Binding an acidic surface on an Arthrobacter N-acetyltransferase

This site on a RimJ/RimL family protein N-acetyltransferase from Arthrobacter is crowded with carboxylates, interrupted by small and nonpolar side chains. A binder has to cover that mixed surface while compensating the charged groups it pulls out of water. All structures and binding outcomes here are computed predictions, not measurements.

Target sequence: METTLQTERLILNRPRGEDVDAMFRILSDRRTTRHNPGDTLGWREEAEGLFAHWEDQWDRHGVGYFAVRLPERTDPIGFAGVKHVLLDDRPVLDLYYRLEYRSWGKGYGTEAVRAVVVHVNELLELPPIMARVKPRNVASAKIVAGLGFIRAPGLDLSADDEHEDVYVLNWDRQL

Starting minibinder, 66 residues: SRRARLMFRYFLRRFERRATRRLAKRGEPERVPEVVAAFEAYADDMFARGESHYISPEDFLRMLLA

The binder meets the target through its first helix and a later loop. Each trial makes substitutions in the incumbent, the best binder so far, and they carry forward only if the variant replaces it.

1. Y10L and E51I replace a first-helix tyrosine lying against target E46, G49 and L50, and a loop glutamate grazing target R60. Engineered into the incumbent, they loosen predicted binding. No reliable pose emerges. Leucine may cover this patch poorly, but the two effects cannot be separated.

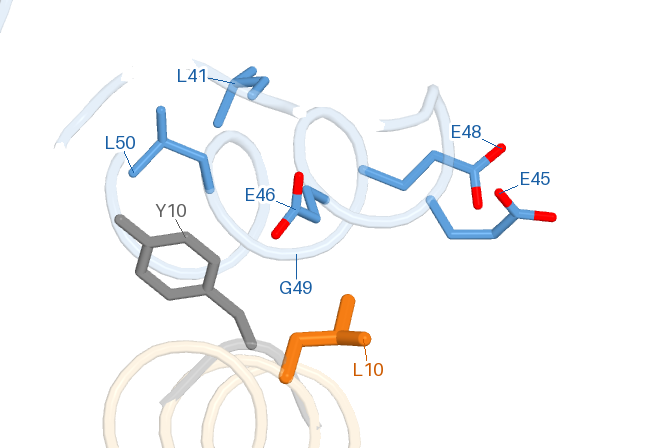
Y10L, with the old side chain gray, the new one orange, and target residues including E46, G49 and L50 blue. The close-ups each come from a single predicted structure, whose polar contacts are dashed; the description keeps to bonds found in a majority of the models.

2. Y10M changes the same tyrosine, while R18Y removes a first-helix salt bridge to target E162. Should both be made, recognition is expected to continue about unaltered. M10 rests on target G49, L50 and H53, Y18 finds no lasting partner, and binder R13 settles against target W43. Flexible methionine seems an adequate substitute in this setting.

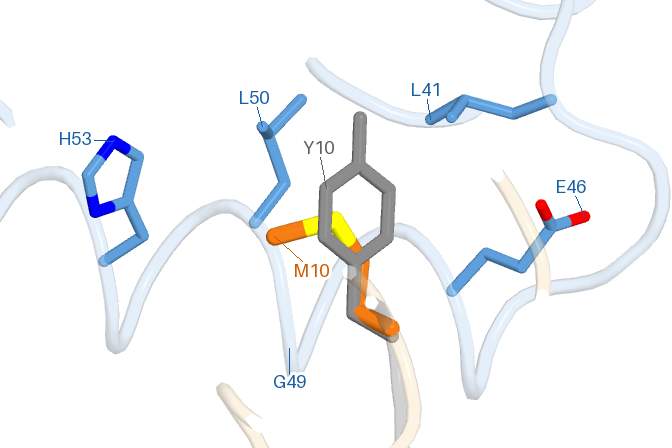
Y10M beside target E46, G49, L50 and H53.

3. R17K alters the first-helix arginine paired with target E46. Placed in the incumbent, it leaves modelled binding about where it was. Lysine keeps the salt bridge, and binder R13 again meets target W43, suggesting that either cation serves.

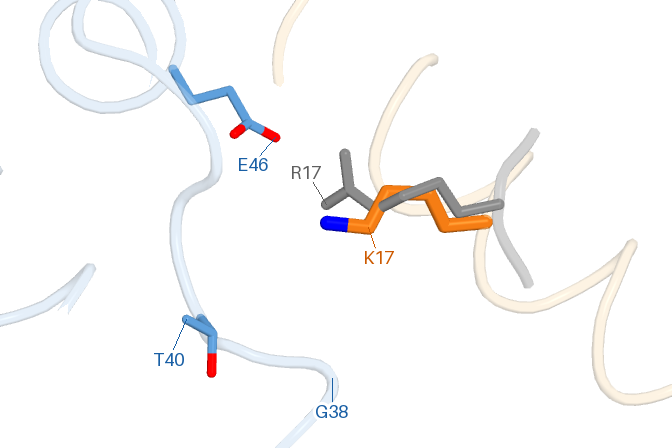
R17K with target G38, T40 and E46.

4. R14K and R17I replace the first-helix partners of target D39 and E46, respectively. Following these substitutions, predicted binding is about as strong as before. I17 makes no lasting contact and binder H53 leaves target V85, but K14 hydrogen-bonds to the target backbone at G38 and T40. Binder K14 and R13 both pair with target E46, probably covering for R17.

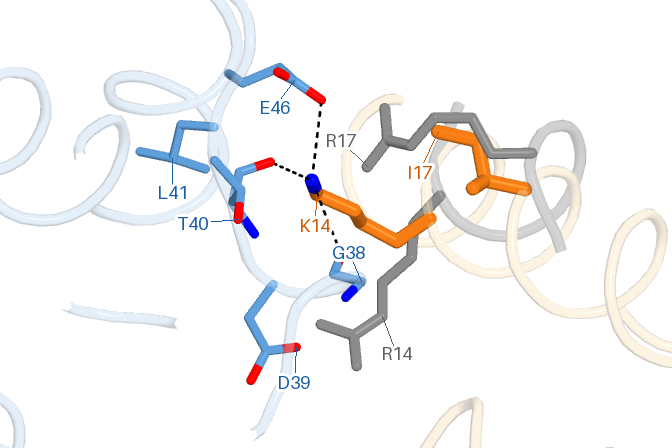
R14K and R17I near target G38, D39, T40 and E46.

5. H53E changes a binder loop histidine resting on target strand residues H84, V85 and L86. Built into the incumbent, it roughly preserves computed binding. Glutamate only brushes target H61 and L86, so the histidine's packing appears dispensable.

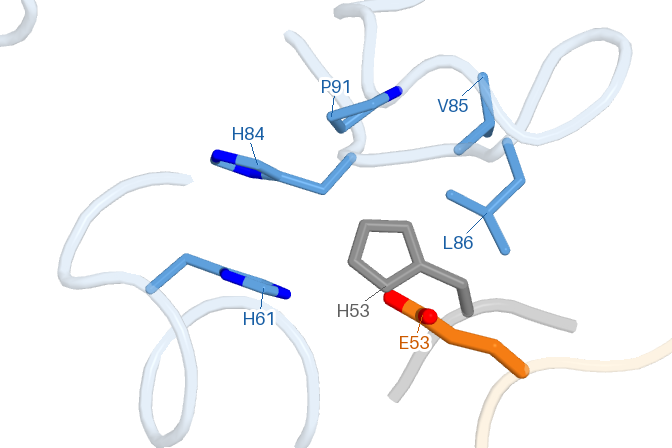
Binder H53E with target H61, H84, V85 and L86.

6. R3W replaces a first-helix arginine that touches target A52 and E55 and pairs with D59, while E51D shortens the loop residue near target R60. Should both be made, recognition is predicted to deteriorate. The pose becomes uncertain. Losing the salt bridge is a plausible cause, though E51D may contribute.

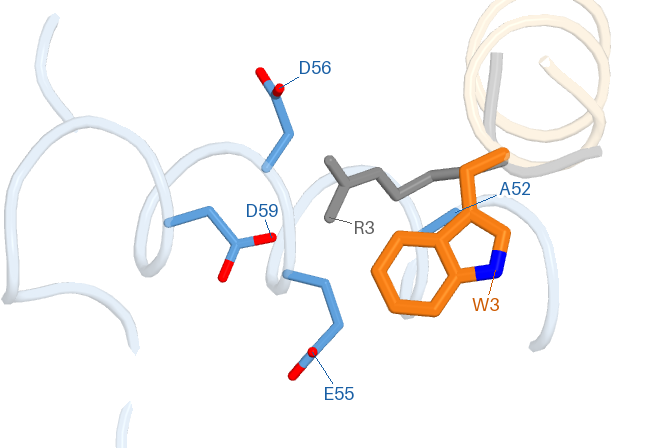
R3W among target A52, E55, D56 and D59.

7. R14Q puts a neutral amide in place of the arginine paired with target D39. It shifts predicted binding favorably, and the variant becomes the incumbent. Q14 only skims target G38, D39, L41 and E46. Binder Y54 gains a hydrogen bond to target H53, although binder H53 leaves target V85 and binder E58 approaches the like-charged target E164. Since glutamine contributes little directly, the benefit may come from letting other residues rearrange.

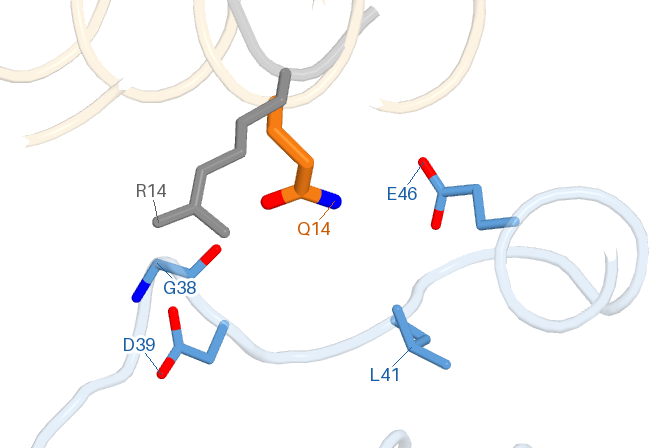
R14Q next to target G38, D39, L41 and E46.

8. L6Y enlarges a first-helix residue grazing target E48, G49 and A52. R18L removes an arginine that now lies on target G38 and pairs with D39. Following both, the binder is predicted to bind far more weakly. No dependable pose remains. Crowding at position 6, loss of the salt bridge, or both could be responsible.

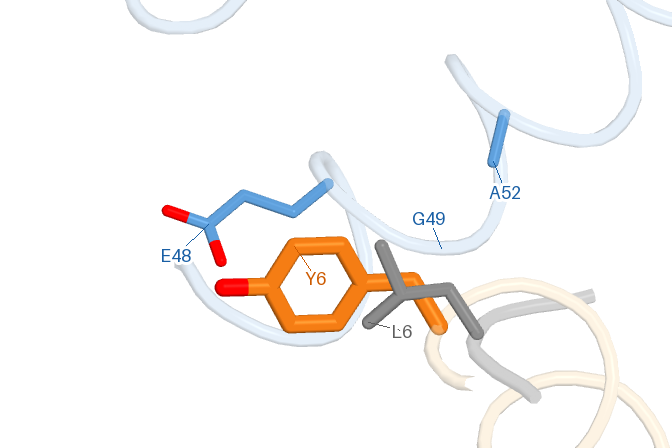
L6Y facing target E48, G49 and A52.

9. M7N replaces a first-helix methionine set against target A52, H53 and D56. S52Y changes a loop serine that touches target R60 and hydrogen-bonds through its backbone to target H61. Engineered into the incumbent, the pair loosens modelled binding. The new contacts are unresolved, but asparagine may be too short and polar, or tyrosine too bulky.

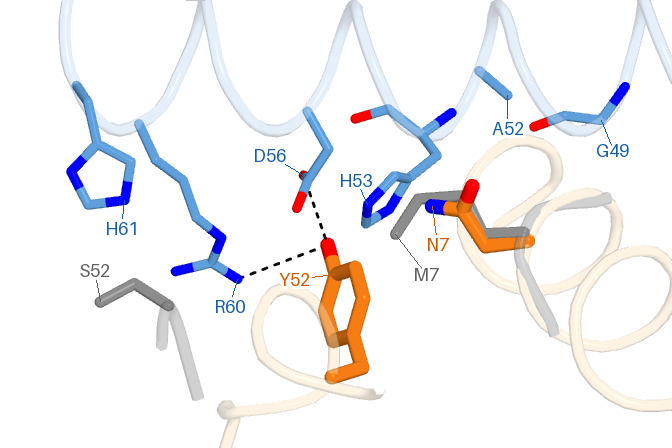
M7N and S52Y with target A52, H53, D56, R60 and H61.

10. R21T shortens a first-helix arginine that just reaches target G38. Should it be made, predicted recognition stays much the same. Threonine has no persistent contact, and there was probably little to lose.

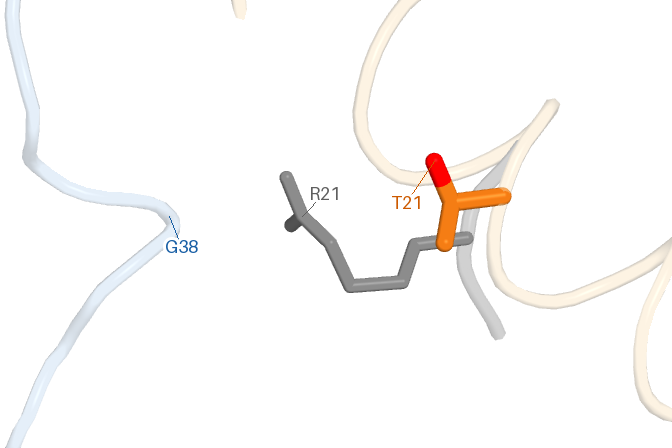
R21T near target G38.

11. R18Y replaces the arginine on target G38 and D39, and I55D puts an acid at a loop position skimming target L86. Together they shift computed binding unfavorably. Y18 merely grazes target D160, and D55 has no stable partner. Binder R26 also loses its salt bridge to target D160, and binder S52 its packing against target R60. R18Y was tolerated in trial 2, so the arginine may matter more since taking over target D39, or the added acid may be repelled.

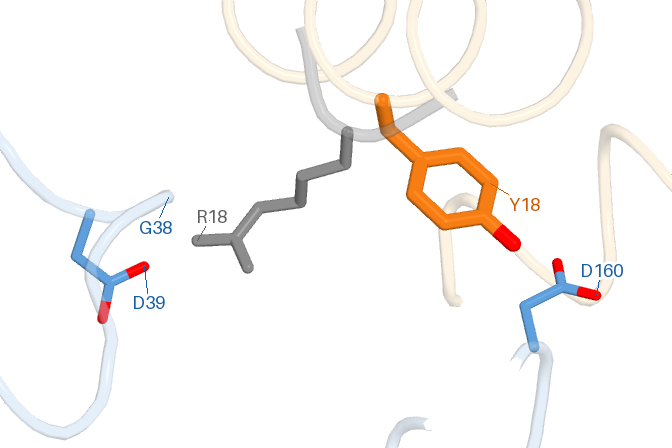
R18Y with target G38, D39 and D160.

12. M7H changes the methionine on target A52, H53 and D56, while G50W replaces a loop glycine whose backbone hydrogen-bonds to target R60. Following these substitutions, binding is expected to be weaker. No trustworthy pose is available. Histidine may fit less well than pliable methionine, or tryptophan may distort the loop.

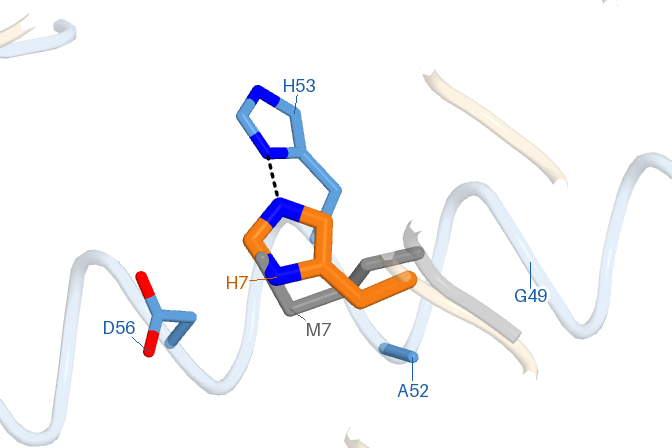
M7H beside target G49, A52, H53 and D56.

13. R13T and K25N remove first-helix cations, one brushing target W43 and E46, the other paired with target E162. Introduced together, they roughly preserve predicted binding. T13 sits against target W43 and E46, binder Q14 hydrogen-bonds to that glutamate, and binder R21 takes over target E162. These gains may offset the loop's lost hydrogen bonds to target H61 and L86.

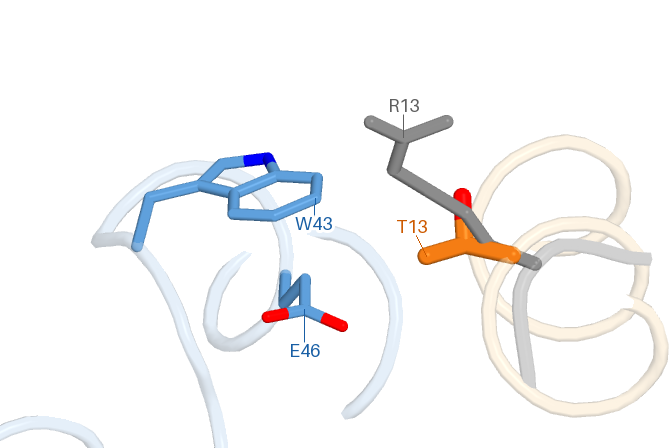
R13T with target W43 and E46.

14. F11I replaces a first-helix ring lying on target H53, and D44R reverses a second-helix charge with no regular target contact. Should both be made, recognition is predicted to improve, and this variant becomes the incumbent. I11 still touches target H53, while R44 remains unpartnered. Binder Q14 hydrogen-bonds to the target G38 backbone, and binder E58 moves away from target E164. Long-range attraction to the acidic surface may help, but neither substitution is tested alone.

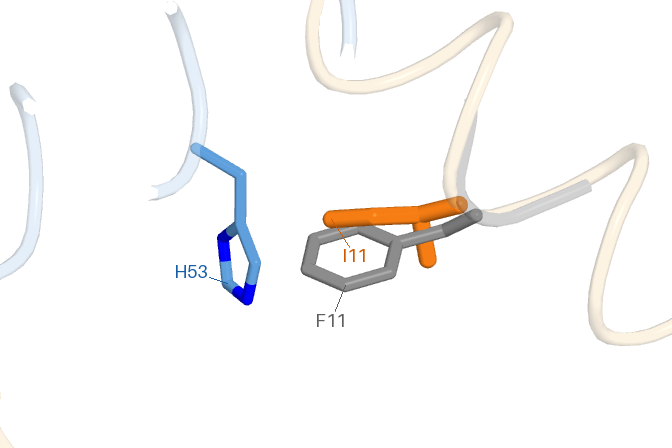
F11I against target H53.

15. Y10L replaces the tyrosine on target E46, G49 and L50, and R17K changes the arginine paired with target E46. Placed in the incumbent, they shift modelled binding sharply for the worse. The pose is unreliable. Because R17K alone was neutral in an earlier background, suspicion falls on leucine, as a poor substitute for a flat ring over glycine.

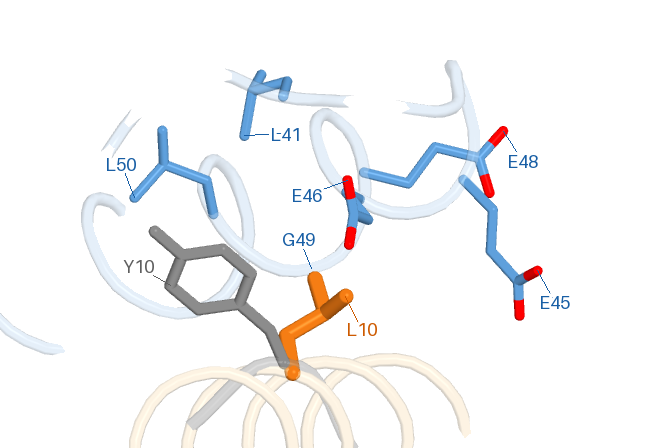
Y10L laid onto the earlier design's pose, near target E46, G49 and L50.

16. I11F restores phenylalanine where isoleucine touches target H53, and M63K adds a cation at a third-helix position with no lasting target contact. Following both, the binder is predicted to bind far more strongly and becomes the incumbent. F11 keeps the histidine contact, and K63 has no consistent partner. Binder R17 and R18 gain hydrogen bonds to the target backbone at T40 and G38, respectively, while binder Q14 and the loop give up some contacts. The ring, the added charge or both may help, and the contacts alone do not explain so large a gain.

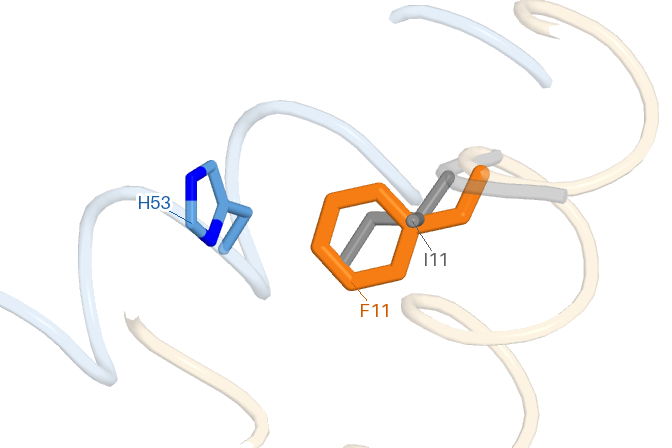
I11F against target H53.

17. Y10M replaces the tyrosine on target E46, G49 and L50, while Y54F removes the hydroxyl from a loop tyrosine now lying on target H84, V85 and L86. Engineered into the incumbent, they greatly loosen predicted binding. No credible pose results. Y10M was tolerated in trial 2, so either the Y54 hydroxyl matters or this interface depends more on Y10.

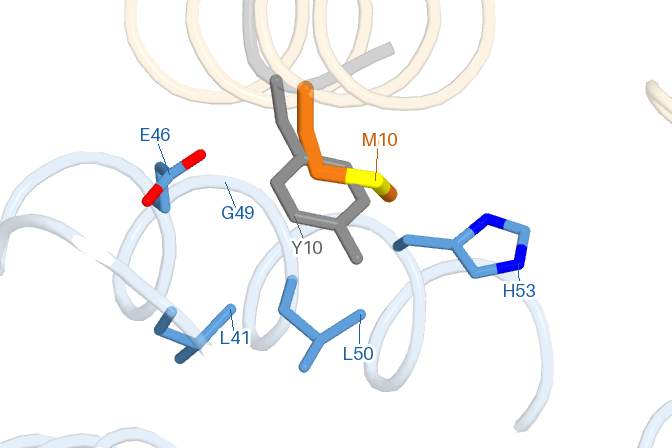
Y10M with target L41, E46, G49, L50 and H53.

The best design overall comes from trial 16. It carries R14Q, D44R and M63K, and its predicted binding is far better than that of the start.

Final sequence: SRRARLMFRYFLRQFERRATRRLAKRGEPERVPEVVAAFEAYARDMFARGESHYISPEDFLRKLLA

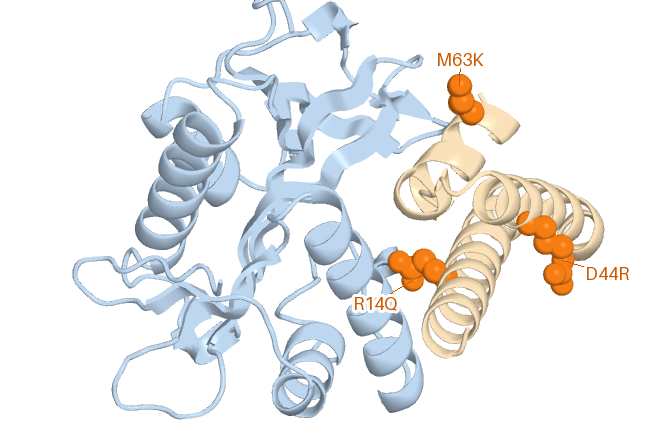
The final complex, with the target pale blue, the binder pale orange, and side chains that differ from the start as orange spheres.

The predictions favor a first helix with hydrophobic and aromatic side chains at M7, Y10 and F11, covering the target helix around G49, L50, A52 and H53. Cations flank this patch: binder R3 pairs with target D59, R9 and R13 with target E45, R17 with target E46, R18 with target D39, and R22 and R26 with target D160. In the binder loop, the G50 backbone holds target R60 and Y54 covers target H84 to L86. On the third helix, binder D59 and R62 pair with target R132 and E164.

Added positive charge outside the contact surface looks favorable, judging by D44R and M63K as a pair, yet position 14 does better with glutamine than with arginine. Binder positions 13, 17, 21, 25 and 53 tolerate change in the backgrounds tested. The predictions argue against leucine at 10, polar replacements at 7, removing R3 or an R18 paired with target D39, bulky rings at 6, 50 or 52, phenylalanine at 54 and an acid at 55. Each of these cautions rests on paired substitutions, so the individual costs remain uncertain.